Fitting a minibinder to a Methylacidiphilum transcriptional regulator

A leucine set in a proline-rich loop was the most distinctive residue of the site on this target, a predicted transcriptional regulator from Methylacidiphilum. The rest of the site mixed nonpolar patches with lysines and arginines.

Target sequence: MNNKRPKRVVVIPTRNSEAARLVENIFKCKWTVSVLDLICQNICRPGQMKKSIPGITTKVLNDLLKKLCEWRIVERTVYPTLPPKVEYKLTSFGQKFMKVLKSVEELQKEIEFNKSYANTAESETEICSFRNGCS

Starting minibinder sequence: SKKLKKLIKKLKKAKKKFFKGGKKKVRKEVKKELEKAMEELKKEGETELRAKILYILRMLLSTVEEVDDDADYYMAIDVAIEMLEQVLEEEEQ

Computed backbone of the complex, before any changes:
């Protein structure tokens, strides 16, 4: 049988994704998902968020909230009372991003389950470092 | 106005100092500058612009006096700076 089927060449386009880069930036800080989760639960004020996340400083929280606003993942609402209230909520874009982040967390749970159940060690270094990447 | 630009600059300076320590000292500095700015503004004739600026300063003063949480405090300063910059932009049109 001489060359019965042509070789199939799969061409995968180069992926230069700003969304992927944004996900990468989000996971650089270990508190980003926690802050976004709090916002989803209507814990929307910076002081409440700080109380709910052990170890986060005011500076880190405020810098993170600023970045999330710049990336249009969250939006800030100012209530002009005395004293004023500042609250954060997800944008429609942010809601789409939360679905991606939740999928990443589900994968992490599957990785941990497979380790405890099957004693599989492939990519353990990658898995272990994933949660410690926030700076 | 020139006075508004000066106030905004002082508030931005106070914001930078907030994380370097002496947070009670920074709150005292903000209160002093707010009281000074409000007194100067009361000498001017009543306008809608003056009323907007006075209200923003009242929000800041109530923040200084009533808000204990540093994260809420810092964010209130940011908001006030943005609101004052917006007023400055409207004034210059």

Helix 3 of the binder lay against the target's loop at Pro80, Leu82, Pro83 and Pro84, while helix 4 crossed the neighboring helices and strands. All structures and outcomes here were computed, with each candidate judged by a score of its predicted interface rather than by an assay.

The first candidate made D78E and A80V in helix 4, where neither original residue had a consistent contact. The pair was predicted to be helpful and became the running best. Glu78 formed a salt bridge with the target's Lys66, while Val80 still found no partner. Glutamate's longer reach was the likely reason, although the changes were not separated.

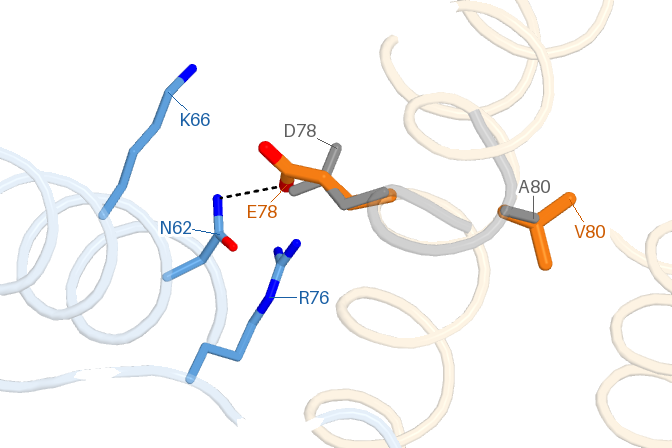
D78E and A80V, with old side chains in gray, new ones in orange and the target's Asn62, Lys66 and Arg76 in blue. Here and below, any dashes link polar atoms that lie close in one sampled model; the description keeps to bonds found in a majority of the models.

E66Q removed the charge from a helix 3 glutamate that rested on the target's Pro83. It was predicted to be harmless, and the running best stood. Glutamine kept the contact, suggesting that it did not depend on charge.

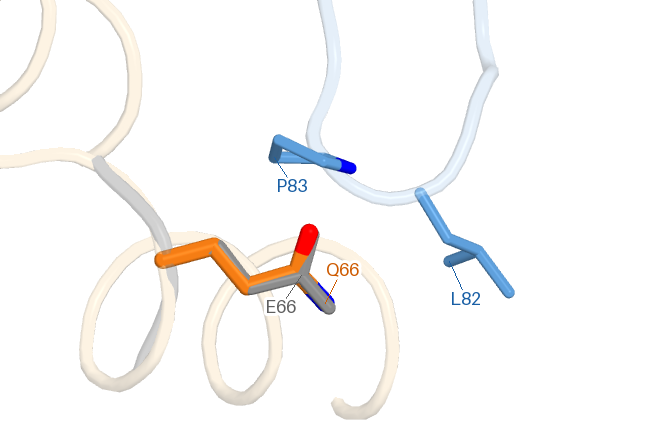
E66Q beside the target's Leu82 and Pro83.

Y55K and E82K came next. The binder's Tyr55 had covered the target's Pro80 and Leu82 and hydrogen-bonded to the Pro80 backbone, while Glu82 had paired with the target's Arg76. This candidate was inferior by the score. Lys55 lost the loop contacts and Lys82 put a positive charge near Arg76, a plausible source of repulsion. New bonds from the binder's Asp70 to the target's Lys50 and Thr58 evidently did not compensate.

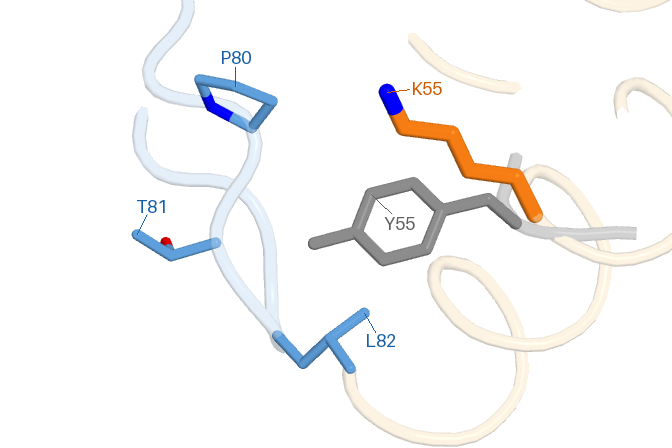
Y55K with the target's Pro80, Thr81 and Leu82.

Y55V replaced the same tyrosine, alongside F19K in helix 1, where phenylalanine had touched the target's Thr58 and Lys59. The pair was computed to be neutral and was not kept. Val55 had no lasting hold on the loop, and Lys19 sat near the target's like-charged Lys66. Both rings appeared dispensable, which cast suspicion on E82K in the previous candidate.

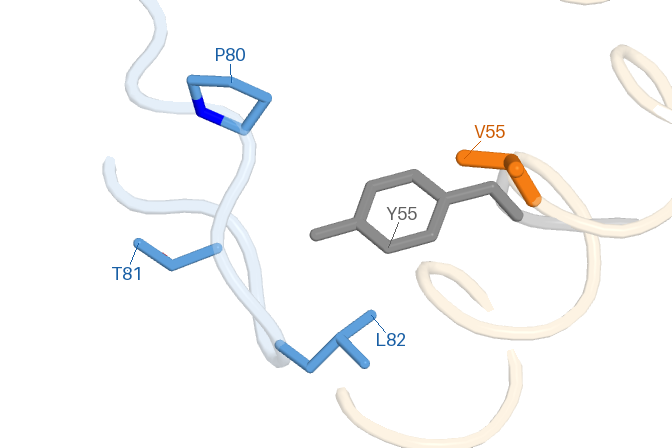
Y55V with the target's Pro80, Thr81 and Leu82.

Another candidate combined E66Q, V79A and V87A. Glu66 had touched the target's Pro83, and in helix 4 Val79 had met the target's Val78 while Val87 had no regular partner. Superior by the score, it became the running best. Gln66 and Ala79 kept those contacts, and the binder's Met75 and Val80 reached the target's Leu61 and Pro84, respectively, though some other contacts lapsed. The smaller alanine at 79 may have let helix 4 settle differently, but its effect was not isolated.

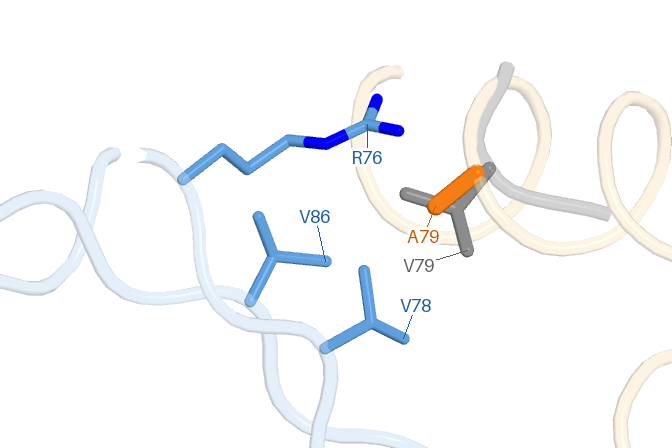
V79A near the target's Arg76, Val78 and Val86.

D72Y and M75L both altered helix 4. Asp72 had bonded to the target's Arg45 and Gly47 backbone, and Met75 had nestled among the target's Pro46, Leu61, Asn62, Leu65 and Tyr88. The changes were predicted to be harmful. Tyr72 turned to the target's Pro84, and Leu75 missed Leu61 and Leu65. The cost could have come from the lost salt bridge, the shorter reach of branched leucine, or both.

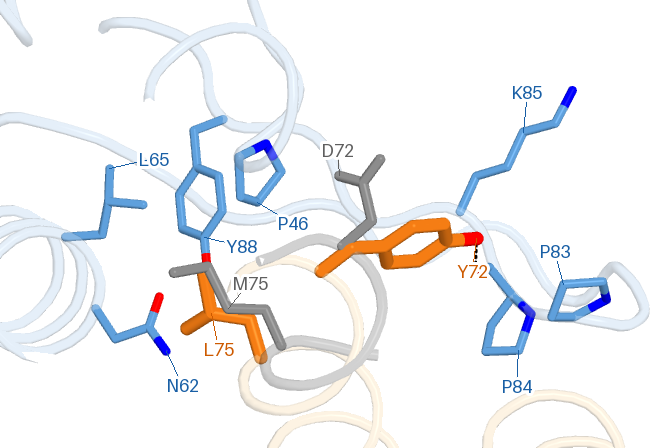
M75L and D72Y with the target's Pro46, Asn62, Leu65, Pro83, Pro84, Lys85 and Tyr88.

Y55W and E82W put tryptophans in place of the loop-binding tyrosine and the glutamate paired with the target's Arg76. By the score, this candidate was level with the running best, which stayed. Trp55 touched only the target's Leu82, and Trp82 merely grazed Arg76. Losing this salt bridge seemed easier to bear than reversing the charge.

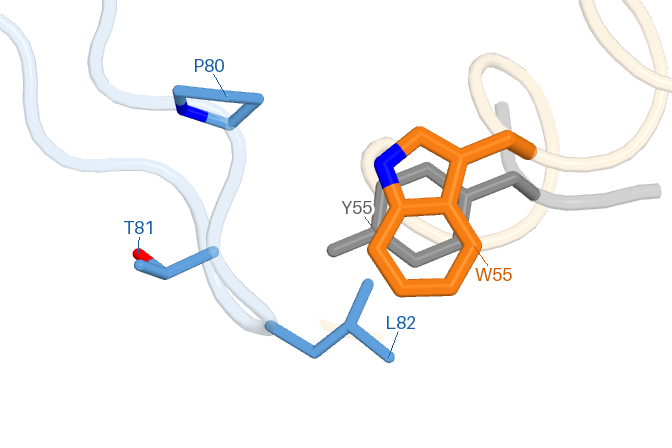
Y55W with the target's Pro80, Thr81 and Leu82.

S62V changed a helix 3 serine lying against the target's Leu82 and Pro83, while D72A removed the acid bound to its Arg45 and Gly47. The result was computed to be unfavorable. Val62 kept the serine's contacts, but Ala72 only brushed Gly47, and the binder's Met75 left the target's Tyr88. The missing carboxylate was the likelier cause.

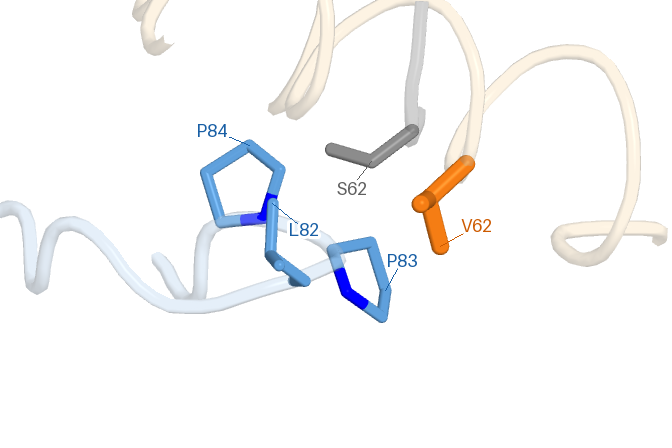
S62V against the target's Leu82, Pro83 and Pro84.

D72A then removed that acid together with A71V and Y74H, also in helix 4. Ala71 had contacted the target's Pro46 and Lys50, and Tyr74 its Thr58 and Asn62. This combination was predicted to be harmful. Val71 added the target's Gly47 and Thr58, and His74 kept the tyrosine's partners, but Ala72 held nothing. Extra packing apparently could not replace the aspartate's polar bonds.

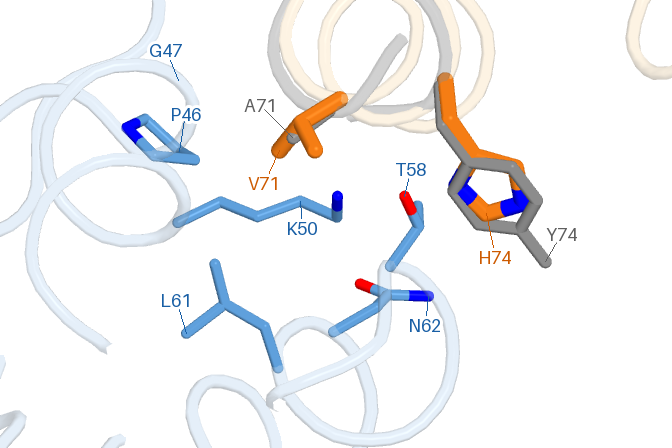
A71V and Y74H with the target's Pro46, Gly47, Lys50, Thr58, Leu61 and Asn62.

Y55R and A71I replaced the tyrosine on the target's loop and the alanine beside its Pro46 and Lys50. They were predicted to be harmless but were not carried forward. Arg55 let go of the loop, while Ile71 spread over the target's Pro46, Thr58, Leu61 and Asn62. Binder position 71 thus seemed to have room for bulk, further implicating D72A in the preceding loss.

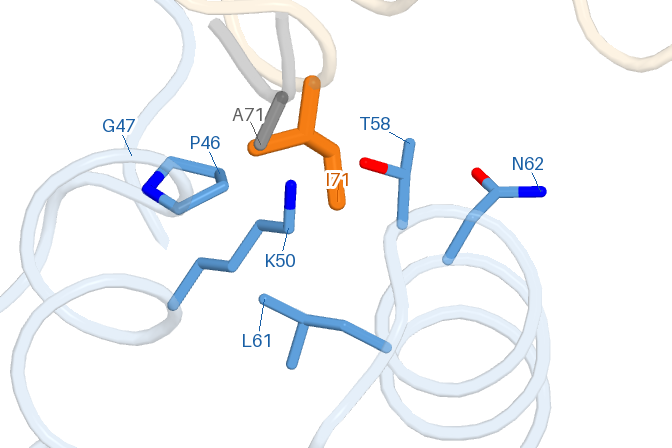
A71I with the target's Pro46, Gly47, Lys50, Thr58, Leu61 and Asn62.

Y74H, on its own, shrank the ring resting on the target's Thr58 and Asn62. The score was about unchanged, so tyrosine stayed. Histidine met the same residues, and a smaller ring apparently sufficed on this polar surface.

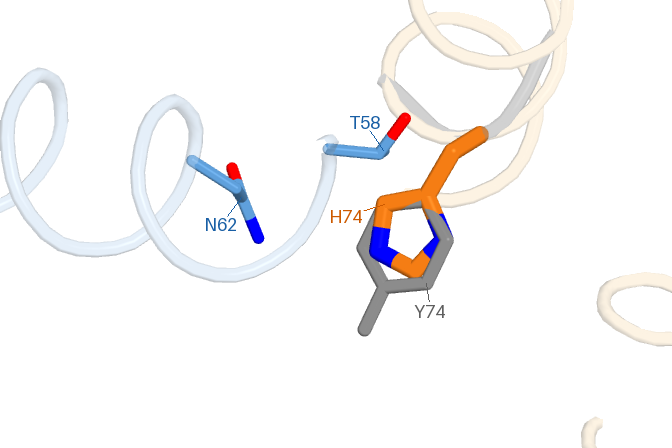
Y74H beside the target's Thr58 and Asn62.

E78P put proline in place of the glutamate paired with the target's Lys66. It was computed to be neutral and was not kept. The salt bridge vanished, and proline usually strains a helix, so the contacts did not explain this tolerance. The result also weakened the case that the bridge alone had produced the first gain.

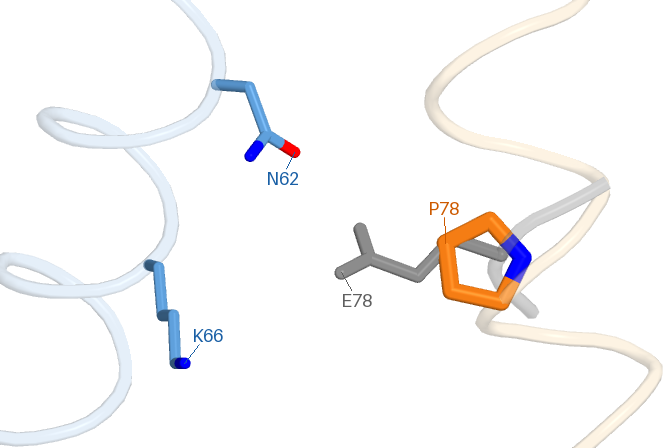
E78P near the target's Asn62 and Lys66.

The next candidate joined Y55V, at the target's loop, with A76F and M83L in helix 4. Ala76 had lightly touched the target's Pro84 and Val86, and Met83 had leaned on its Val78. The set was predicted to be severely harmful. The binder could no longer be placed reliably, so its new contacts were unknown. Since Y55V had been tolerated earlier, crowding by the large Phe76 was a reasonable guess, though M83L could have contributed.

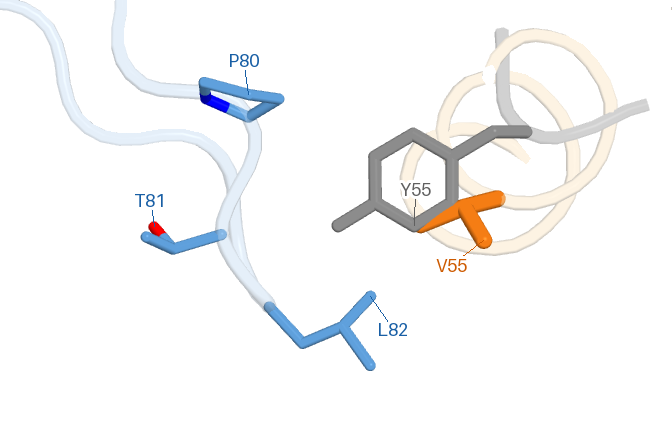
Y55V with the target's Pro80, Thr81 and Leu82.

G22A changed a binder loop glycine with no regular target partner, and Y55R again replaced the tyrosine on the target's Pro80 and Leu82. The pair was predicted to be harmless, leaving the running best in place. Neither new residue engaged the target, another sign that the tyrosine contributed less than its contacts suggested.

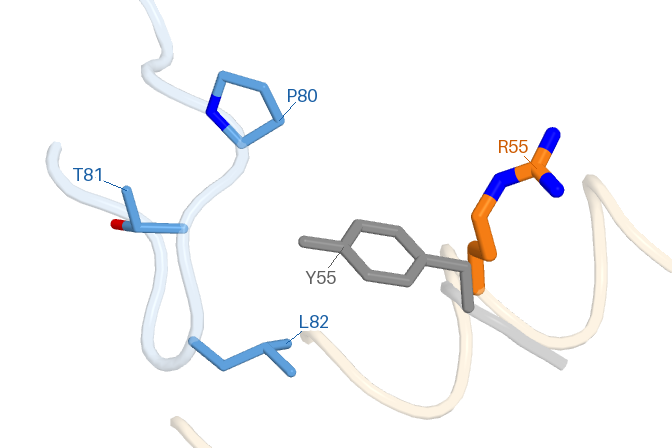
Y55R with the target's Pro80, Thr81 and Leu82.

D69N altered a loop aspartate that skimmed the target's Gly47 and Lys51, and E78R reversed the charge facing its Lys66. This candidate was about equal by the score and was set aside. Asn69 remained peripheral. Arg78 lay along Lys66 and hydrogen-bonded to the target's Asn62 and Tyr88, perhaps offsetting the lost bridge and its nearness to the target's Arg76.

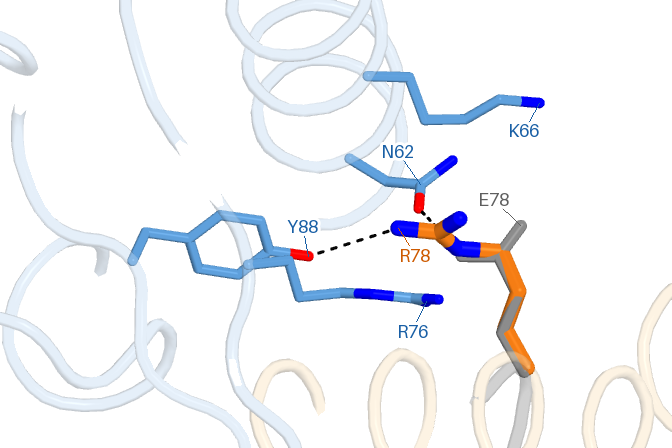
E78R among the target's Asn62, Lys66, Arg76 and Tyr88.

D69E lengthened that same loop residue, while E78D and A79V restored the starting residues opposite the target's Lys66 and Val78. Together they were computed to be unfavorable. Glu69 met the target's Gly47, Asp78 kept the salt bridge, and Val79 added the target's Arg76. However, the binder's Met75 and Val80 lost the contacts gained when Ala79 arrived, consistent with valine holding helix 4 in a poorer position, although any of the changes could have mattered.

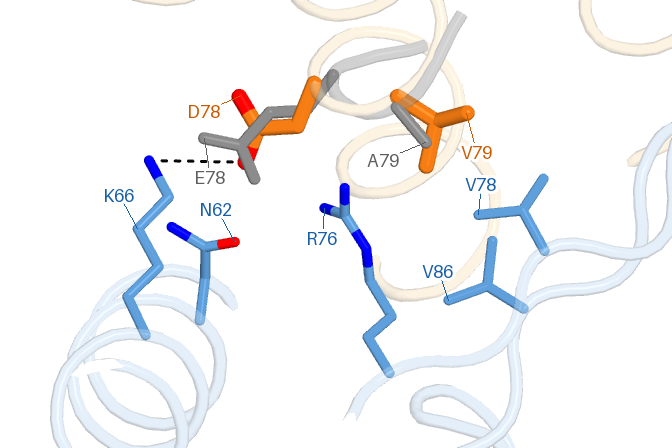
A79V and E78D with the target's Asn62, Lys66, Arg76, Val78 and Val86.

F19L replaced the helix 1 phenylalanine, which had no stable target contact in the running best. The change was predicted to be helpful and was kept. Leu19 settled against the target's Thr58 and Lys59. The ring had met them only in some designs, and the smaller leucine probably fitted better against the threonine methyl group and the lysine's hydrocarbon stem.

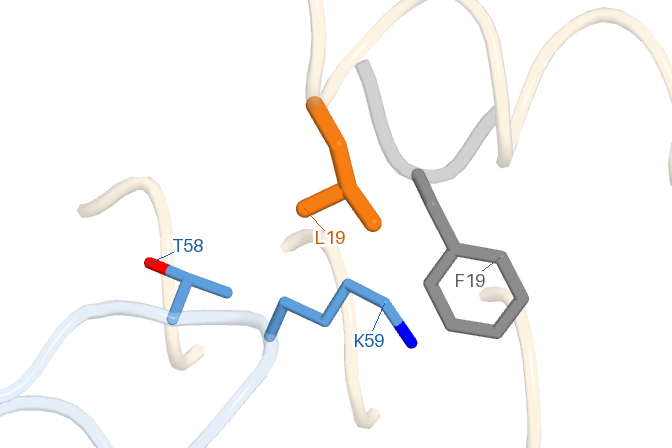
F19L beside the target's Thr58 and Lys59, with the old binder laid onto the new pose.

That candidate was the best overall. It carried F19L, E66Q, D78E, V79A, A80V and V87A, was far superior to the start by the score, and had a confidently predicted interface.

Final sequence: SKKLKKLIKKLKKAKKKFLKGGKKKVRKEVKKELEKAMEELKKEGETELRAKILYILRMLLSTVEQVDDDADYYMAIEAVIEMLEQALEEEEQ

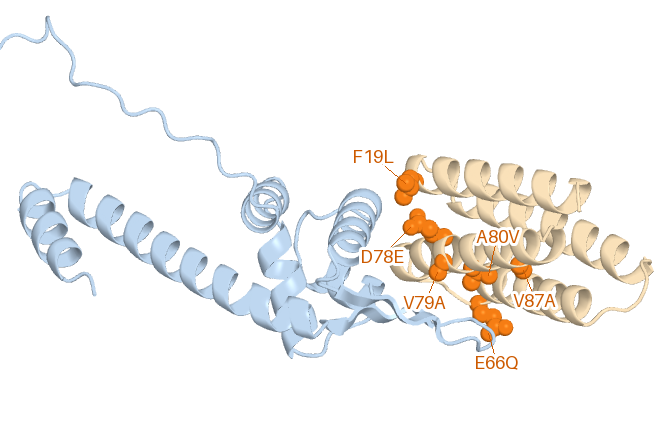
The final complex, with the target in pale blue, the binder in pale orange and side chains that differ from the start as orange spheres.

For this target, the predictions favored a binder whose helix 4 offered Asp72 to the target's Arg45 and Gly47, and a long, flexible Met75 to the patch around its Pro46, Leu61 and Tyr88. Every candidate lacking Asp72 fared worse, though each carried other changes. Leucine at binder position 19 gave the only gain traced to a single change, while alanine at 79 and the pairing of Glu78 with Val80 were favored within combinations. On helix 3, Met59 and Ser62 covered the target's proline-rich loop, and binder positions 55, 66, 71, 74 and 78 tolerated other side chains. The predictions argued against removing the acid at binder position 72 and, more tentatively, against a positive charge at 82 or a bulky ring at 76.